The target was the TniQ protein from Pseudomonas, or possibly one domain of it: MVEDLLPILRDRYPEFFSHAPLREIGCLPGWRGLLDELCGALTTYLKAHPEVPQVRARQVKEKFGGLRFYYSGGDATCRELIARAEERSLATCEVCGRAGMLGGEDWLRVRCLEHVNWLPPSDCA

The starting binder was a nanobody, numbered here sequentially along its chain: QVQLQESGGGLVQPGGSLRLSCAASGSVDHISFMGWYRQPPGKQREWVATIFSDGGTEYADSVKGRFAISRDNAKNTVYLQMNDLKPEDTAVYYCNAIKGYQPSWGQGTQVTVSS

The two are predicted to dock like this:
């Protein structure tokens, strides 16, 4: 069964995820580490810069193979940190978090060799 | 449109070194990242190394400590320094660039590691 990342991220980073209208994280669990690294970097930066408006996640999903992290608040540095995470998602297997390759003819996705043909369980559709 | 040209492949003995180059031309502004993949004989293409726009690098476990990826921004060129080469490194090596969620690939350069 596919793990929902929202409870995990909300527990660890309530400042980003508890006040948003978020109902799910719309990607496979392989990007958990990527999102954790991003949120850690944002936390460190925002603590050092209290004048910057708090970042709050509005929608987090996969689109065209890559991570899309939509948010409010932040500044140019926050935007750069988020853009870096989105860039790295294009090289990170969405299923398992190992190095992956962007591909697919009908649906762009990032998969490692082990997961190039992986399909979600039918009861998750 | 990004055009990629690989060079530097060849025949080398085990333990030897090669340096691959990948020159990008065309619409090279806003390339997100570049990397190297390889296709061993009879196998699917596999990832080797990536250099990101912020200069960060990542490597496949099988090449860590032996291969180094680098970039020369003035030349829009990415390099793969390959040291301590082994027969299992034999493959066609492909350069890759991602711009606007669109991959571009080079035509490949053959690396053969054989005694």
């Amino acid at each position: 069964m596919v793990e929902d990342l929202l409870p995990i991220l909300r527990d660890r980073y309530p400042e980003f995820f508890s006040h948003a209208p978020l109902r799910e994280i719309g990607c496979l669990p392989g990007w958990r580490g990527l999102l954790d690294e991003l949120c850690g970097a944002l936390t460190t930066y925002l603590k050092a810069h209290p004048e910057v408006p708090q970042v709050r996640a509005r929608q987090v999903k996969e689109k065209f193979g890559g991570l899309r992290f939509y948010y409010s608040g932040g500044d140019a540095t926050c935007r750069e940190l988020i853009a870096r995470a989105e860039e790295r998602s294009l090289a990170t297997c969405e299923v398992c978090g190992r190095a992956g390759m962007l591909g697919g003819e009908d649906w762009l996705r990032v998969r490692c060799l082990e997961h190039v043909n992986w399909l979600p369980p039918s009861d998750c559709a | 449109q990004v055009q990629l040209q690989e060079s530097g492949g060849g025949l080398v003995q085990p333990g030897g070194s090669l340096r691959l180059s990948c020159a990008a031309s065309g619409s090279v502004d806003h390339i997100s990242f570049m990397g190297w993949y390889r296709q061993p004989p009879g196998k699917q293409r596999e990832w080797v190394a990536t250099i990101f726009s912020d200069g960060g690098t990542e490597y496949a476990d099988s090449v860590k400590g032996r291969f180094a990826i680098s970039r020369d921004n003035a030349k829009n060129t990415v390099y793969l320094q390959m040291n301590d080469l082994k027969p299992e490194d034999t493959a066609v090596y492909y350069c890759n660039a991602i711009k606007g969620y669109q991959p571009s690939w080079g035509q490949g350069t053959q690396v053969t590691v054989s005694s």

All structures and binding outcomes below came from prediction, and none was measured.

## Design 1: F52E

The predicted effect of F52E on binding was strongly unfavorable. In the starting design, the first reference, F52 of the binder's CDR2 lay against E87, R88 and A91 on a target helix. The variant could not be placed reliably on the target. Glutamate probably failed because it removed a broad nonpolar surface and brought negative charge near target E87.

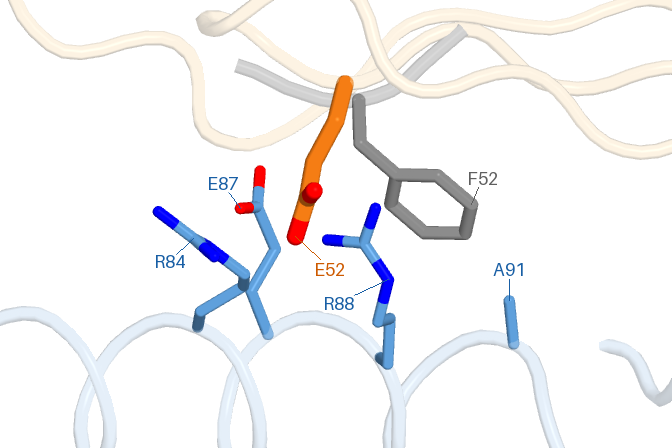
F52E laid onto the earlier pose near target R84, E87, R88 and A91, with the old side chain gray, the new one orange and target residues blue. These views use one predicted model apiece and draw its polar contacts as dashes; the description keeps to bonds found in a majority of the models.

## Design 2: G56R

Against the reference, G56R lost on predicted affinity. G56, in CDR2, had only grazed target R88, and the variant's position on the target was uncertain. Arginine may have been repelled by R88, or any side chain may have disturbed a loop that relied on glycine's flexibility.

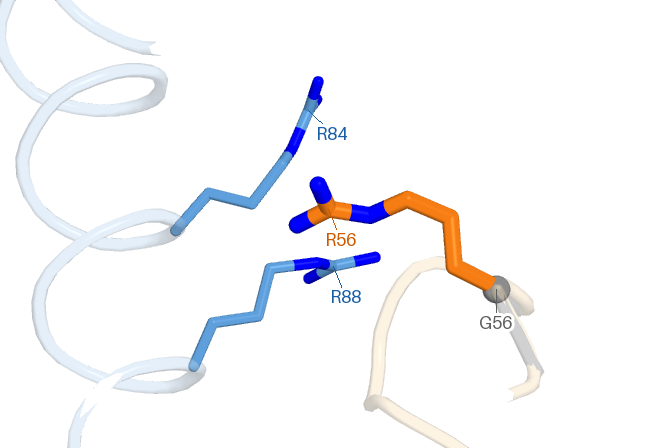
G56R laid onto the earlier pose beside target R84 and R88.

## Design 3: S32N

When S32N was compared with the reference, its modelled binding was judged worse. S32, in CDR1, had rested against target E87. Asparagine is somewhat larger and also polar, but without a dependable model of the new complex, the cause of the loss remained unclear.

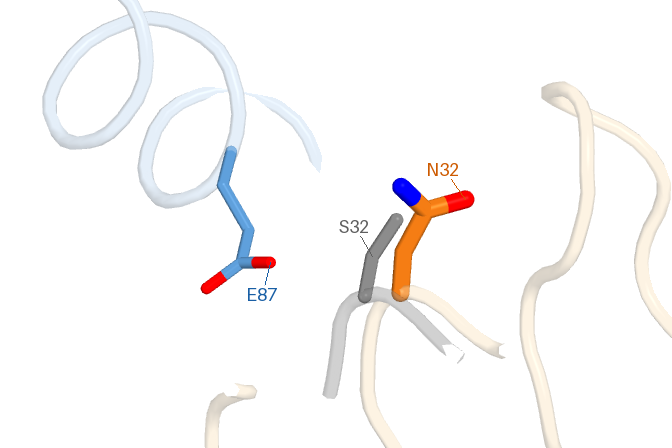
S32N near target E87.

## Design 4: P103H

Introducing P103H was predicted to improve binding. The proline in CDR3 had touched L102 on a target strand. Histidine kept that contact, reached target M101 and formed a hydrogen bond to the backbone of L102, while binder Y101 also came to lie against L102. A proline side chain cannot form hydrogen bonds, so the gain plausibly came from combining that polar interaction with wider packing. This design became the reference.

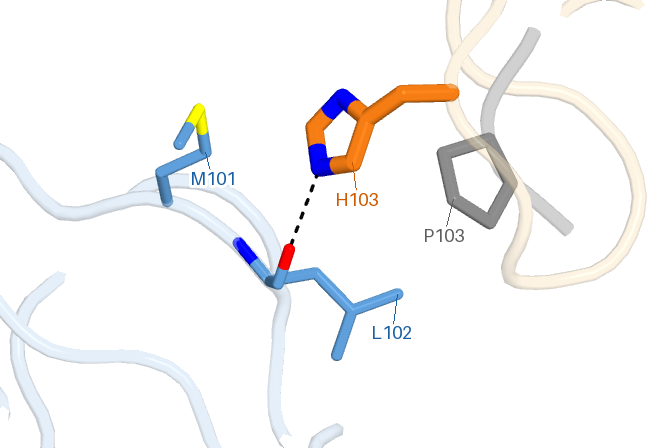
P103H with target M101 and L102.

## Design 5: S32R

For S32R, the computed result was a gain in binding over the reference. The CDR1 serine by now made only marginal contact with target E87, whereas arginine lay against L90 on the same helix. Arginine's long hydrocarbon stem can cover a leucine while its charged tip stays in water, which may explain the benefit. No salt bridge from R32 appeared, and the gain came even though binder D54 now sat near the like charge of E87. S32R was carried forward.

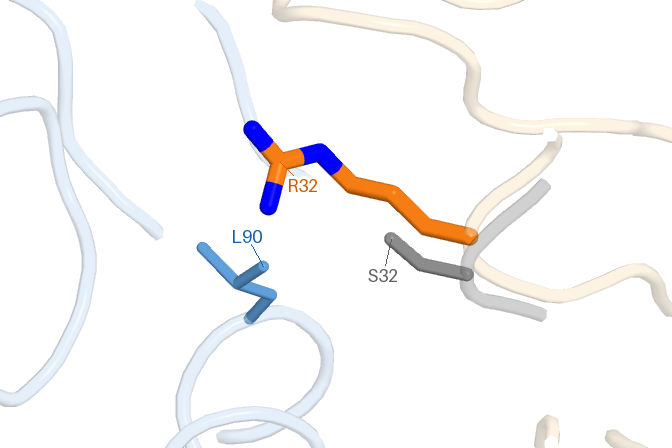
S32R with target L90.

## Design 6: D54E

With D54E, the binder was expected to bind much less tightly. D54, in CDR2, had formed salt bridges with target R84 and R88. Glutamate still touched R84 and remained close to the negative E87, but made neither bridge. Binder E58 paired with R88 instead, without rescuing the design. One extra methylene apparently put the carboxylate out of register, so a substitution that preserved charge still proved costly.

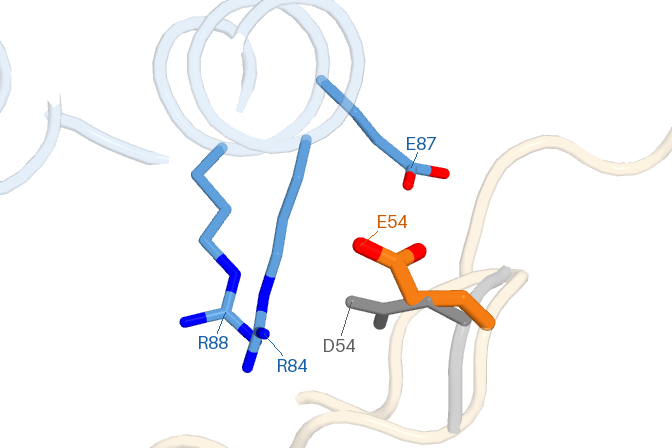
D54E among target R84, E87 and R88.

## Design 7: E58Y

The modelled effect of E58Y on binding was markedly unfavorable. E58, in CDR2, had made only glancing contact with target R88, yet the tyrosine variant had no trustworthy binding orientation. So slight a contact did not explain so large a loss, although a bulky ring might have crowded this edge of the interface.

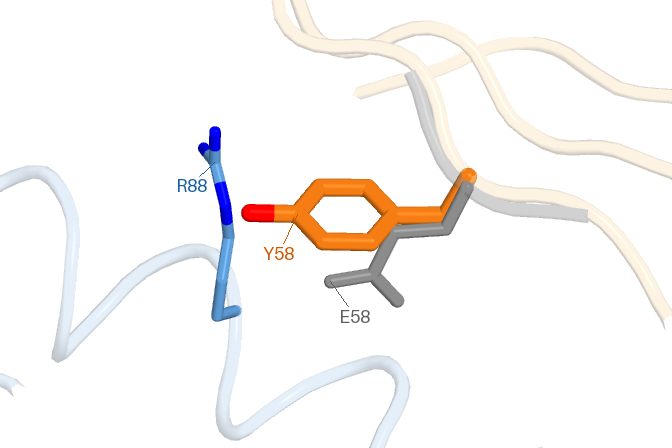
E58Y laid onto the earlier pose near target R88.

## Design 8: F33W

Against the reference, F33W lost heavily on predicted affinity. F33, in CDR1, had covered L90 and A91, a nonpolar patch on the target helix. No convincing complex emerged with tryptophan. Its larger double ring probably did not fit the space that phenylalanine had filled.

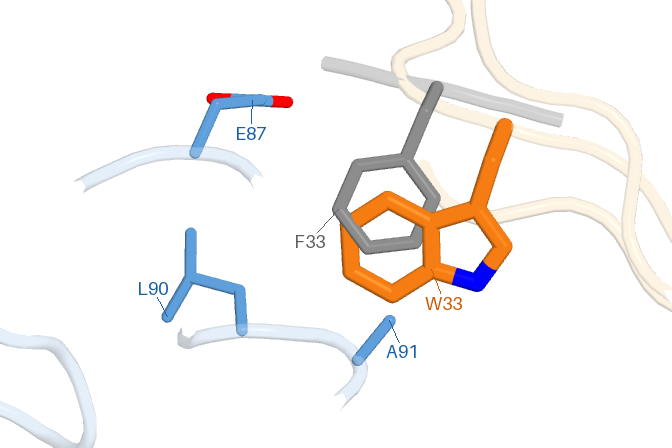
F33W near target E87, L90 and A91.

## Design 9: E58Q+Q102R

When E58Q+Q102R was assessed against the reference, its predicted binding was judged better. In CDR2, Q58 brushed target R88 just as E58 had. At binder position 102, in CDR3, neither glutamine nor arginine made a lasting contact with the target. The pair made the binder more positive, but the contacts did not account for the gain, and neither substitution could be credited alone. Both were kept in the new reference.

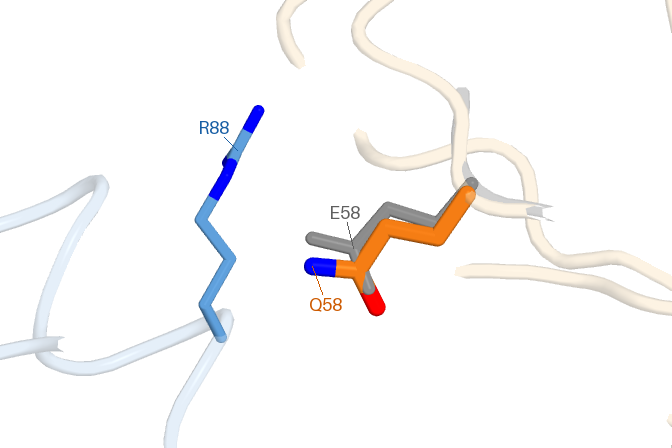
E58Q near target R88.

## Design 10: F33L

Introducing F33L was predicted to weaken binding greatly. In the current reference, F33 touched target E87, L90 and A91. Leucine reached only L90, and binder Y101 also lost its contact with target L102. Taken with the tryptophan result, this suggested that hydrophobicity was not enough and that the site suited the size and flat shape of a phenyl ring.

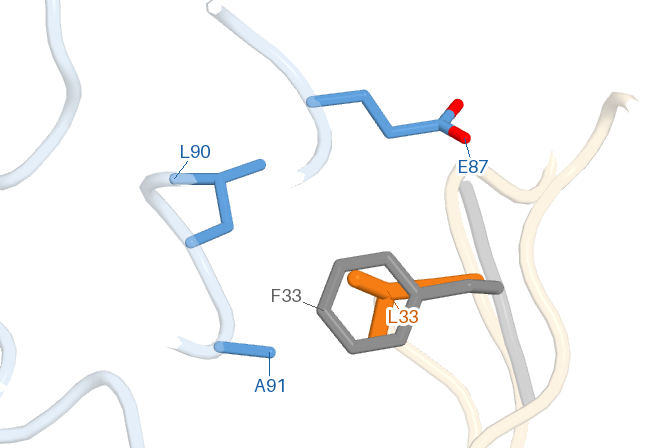
F33L with target E87, L90 and A91.

## Design 11: F52Q+H103V

For F52Q+H103V, the computed result was a large loss of binding relative to the reference. The pair removed the CDR2 ring that lay on target E87, R88 and A91, along with the CDR3 histidine that touched target M101 and hydrogen-bonded to the L102 backbone. Glutamine lacks the aromatic face, and a valine side chain cannot form that bond. The resulting complex was too uncertain to interpret, and the loss could not be divided between the substitutions.

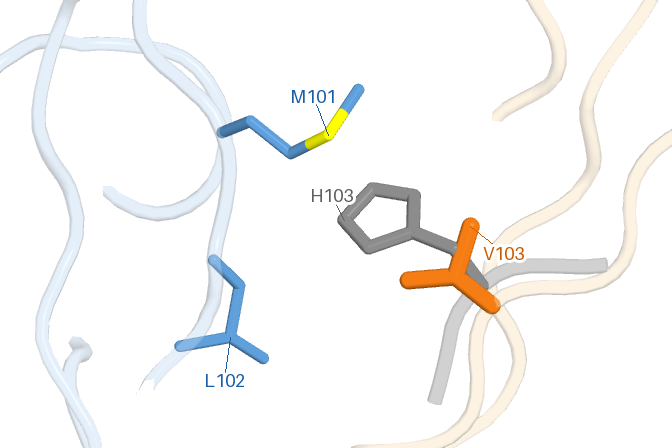
H103V laid onto the earlier pose beside target M101 and L102.

## Design 12: R32H

With R32H, the binder was expected to bind less tightly. Histidine touched target L90, as arginine had, but binder F33 lost contact with target E87 and binder I98 with target L102. Reaching L90 was evidently not the whole requirement in this part of CDR1. Arginine's length, flexibility or positive charge may have mattered, since serine, asparagine and histidine are all shorter and largely uncharged.

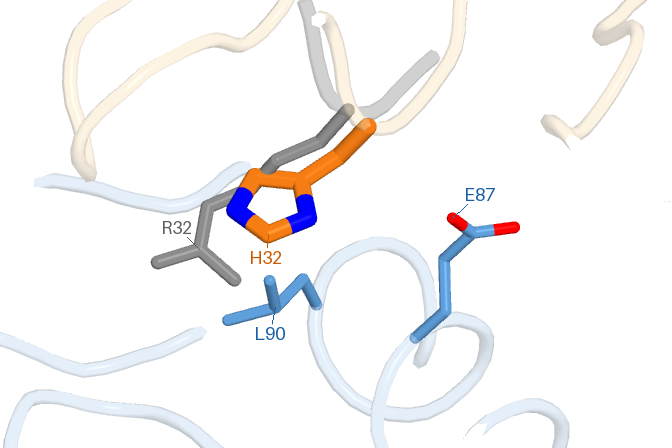
R32H near target E87 and L90.

## Design 13: Y101I

The predicted effect of Y101I on binding was unfavorable. Y101, in CDR3, had spanned target L102 and the loop residues F64 and L108. Isoleucine retained both leucine contacts but no longer reached F64. The longer aromatic side chain seemed better able to cover all three members of this hydrophobic group.

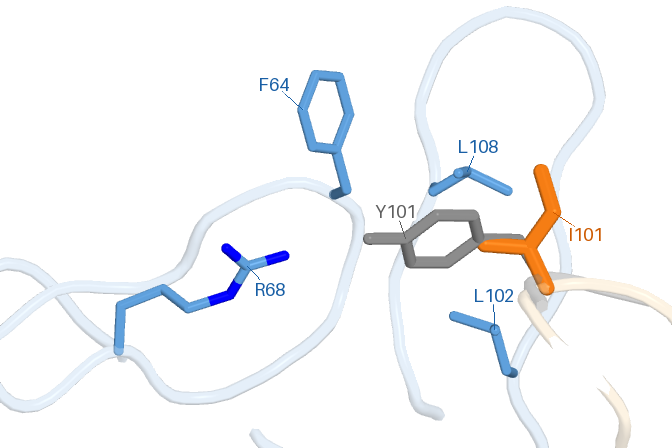
Y101I among target F64, R68, L102 and L108.

## Design 14: F52W

Against the reference, F52W lost by a wide margin on predicted affinity. Tryptophan preserved the aromatic character of the CDR2 residue lying on target E87, R88 and A91, yet the variant found no well-defined position on the target. Because glutamate had also fared badly here, the site appeared to need both a nonpolar face and a close match in size.

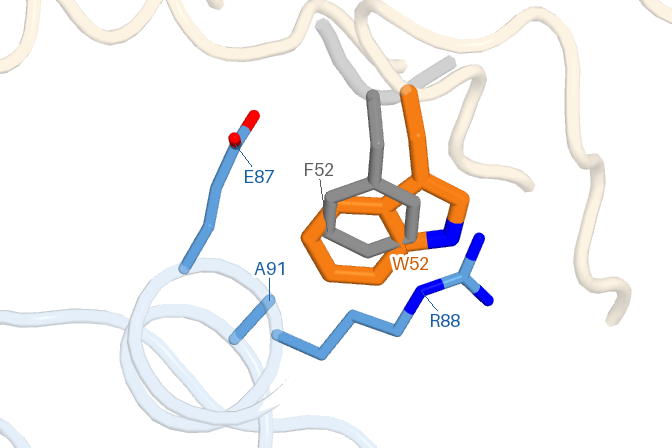
F52W near target E87, R88 and A91.

## Design 15: I98L

When I98L was set beside the reference, its modelled binding was judged better. I98, in CDR3, had touched target L102, whereas leucine touched both L102 and L90. The two residues are isomers, but leucine branches farther from the backbone, which probably let it bridge the target's strand and helix. The gain came despite binder F33 losing contact with target E87. This design became the reference.

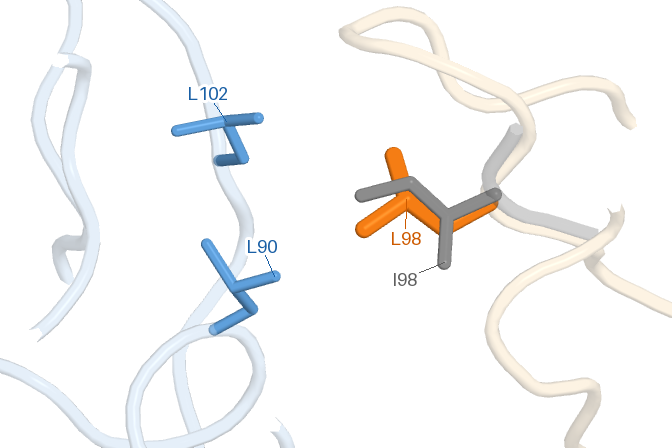
I98L with target L90 and L102.

## Design 16: L98F+G100Y

Introducing L98F+G100Y into CDR3 was predicted to weaken binding. F98 kept the contacts with target L90 and L102, but Y100 made no persistent contact where glycine had skimmed L102. Binder R32 left L90 and formed a salt bridge with target E87. Binder Q44 also lost target L113, and binder Y101 lost target L108. The added bulk may have shifted the binder, though either ring could have been responsible. The reference was retained.

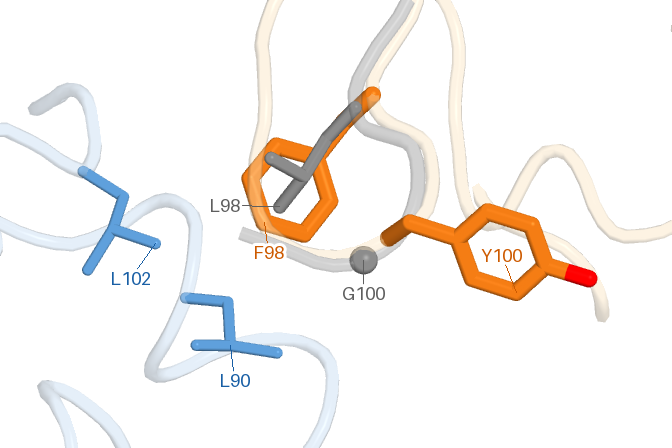
L98F+G100Y near target L90 and L102.

## Design 17: G56D

For G56D, the computed result was a loss of binding relative to the reference. Where the CDR2 glycine had scarcely met target R88, aspartate lay against it and formed salt bridges with both R84 and R88. These attractive contacts did not explain the outcome. Since arginine had also lost here, the loop may have needed glycine's backbone freedom more than either charge.

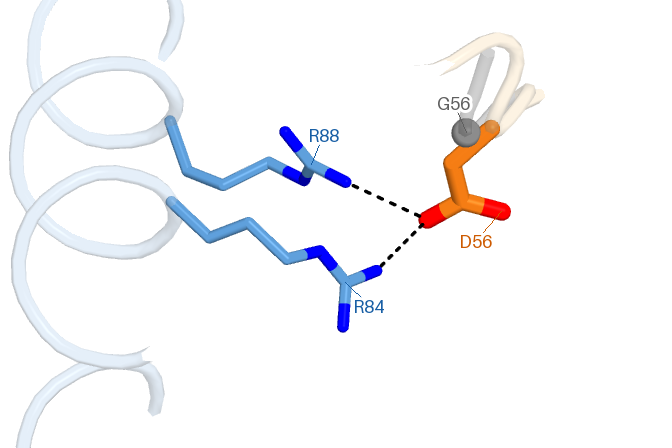
G56D with target R84 and R88.

## Design 18: L98I+H103P

With L98I+H103P, which restored two starting CDR3 residues, the binder was expected to bind far less tightly. I98 touched target L102 but not L90. P103 only grazed L102, giving up M101 and the backbone hydrogen bond. Binder Y101 left L102, gaining contact with target L90 and a hydrogen bond to target R68, and binder D54 no longer lay against target R84. The loss agreed with the separate gains from P103H and I98L, though it could not be apportioned between the reversions.

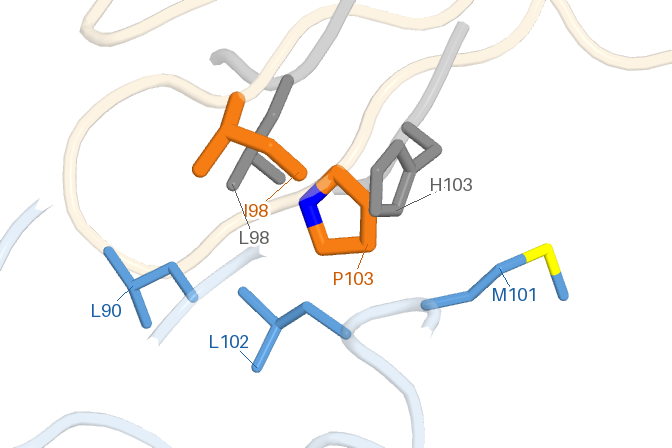
L98I+H103P with target L90, M101 and L102.

## The resulting binder

The best overall was design 15, which carried S32R+E58Q+I98L+Q102R+P103H: QVQLQESGGGLVQPGGSLRLSCAASGSVDHIRFMGWYRQPPGKQREWVATIFSDGGTQYADSVKGRFAISRDNAKNTVYLQMNDLKPEDTAVYYCNALKGYRHSWGQGTQVTVSS

It was predicted to bind far better than the starting nanobody, and its interface was modelled with confidence.

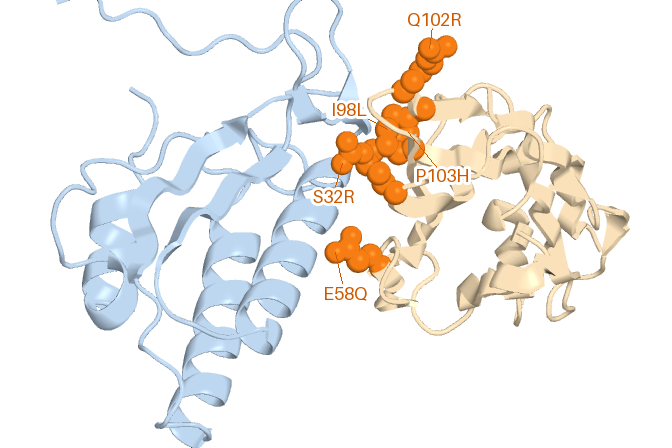
The whole final complex, with the target pale blue, the binder pale orange and side chains that differ from the start as orange spheres.

## What the predictions favored

On the target helix, the predictions favored phenylalanine at binder positions 33 and 52, with F33 covering L90 and A91 and F52 covering E87, R88 and A91. Arginine was the best residue tried at binder position 32, where it lay on L90. Among the polar contacts, binder S53 hydrogen-bonded to target E87, and the short acidic side chain of binder D54 paired with target R88 while touching R84.

Around the target strand, the predictions favored leucine at binder position 98 to link L90 with L102, and tyrosine at 101 to span F64, L102 and L108. Histidine at binder position 103 combined packing on target M101 and L102 with a hydrogen bond to the strand's backbone. In the binder's framework, Y37 and W105 touched target M101, W47 touched A99 and Q44 touched L113, although none of these binder positions was varied. E58Q and Q102R were favored as a pair, for reasons the contacts did not reveal.

The predictions argued most strongly against replacing either phenylalanine, even with tryptophan, lengthening D54 or placing tyrosine at binder position 58. They also disfavored either charge in place of binder G56, and aromatic rings introduced together at 98 and 100. New salt bridges appeared in several losing designs, whereas the gains with a visible explanation came from side chains that fitted more closely around target L90, M101 and L102.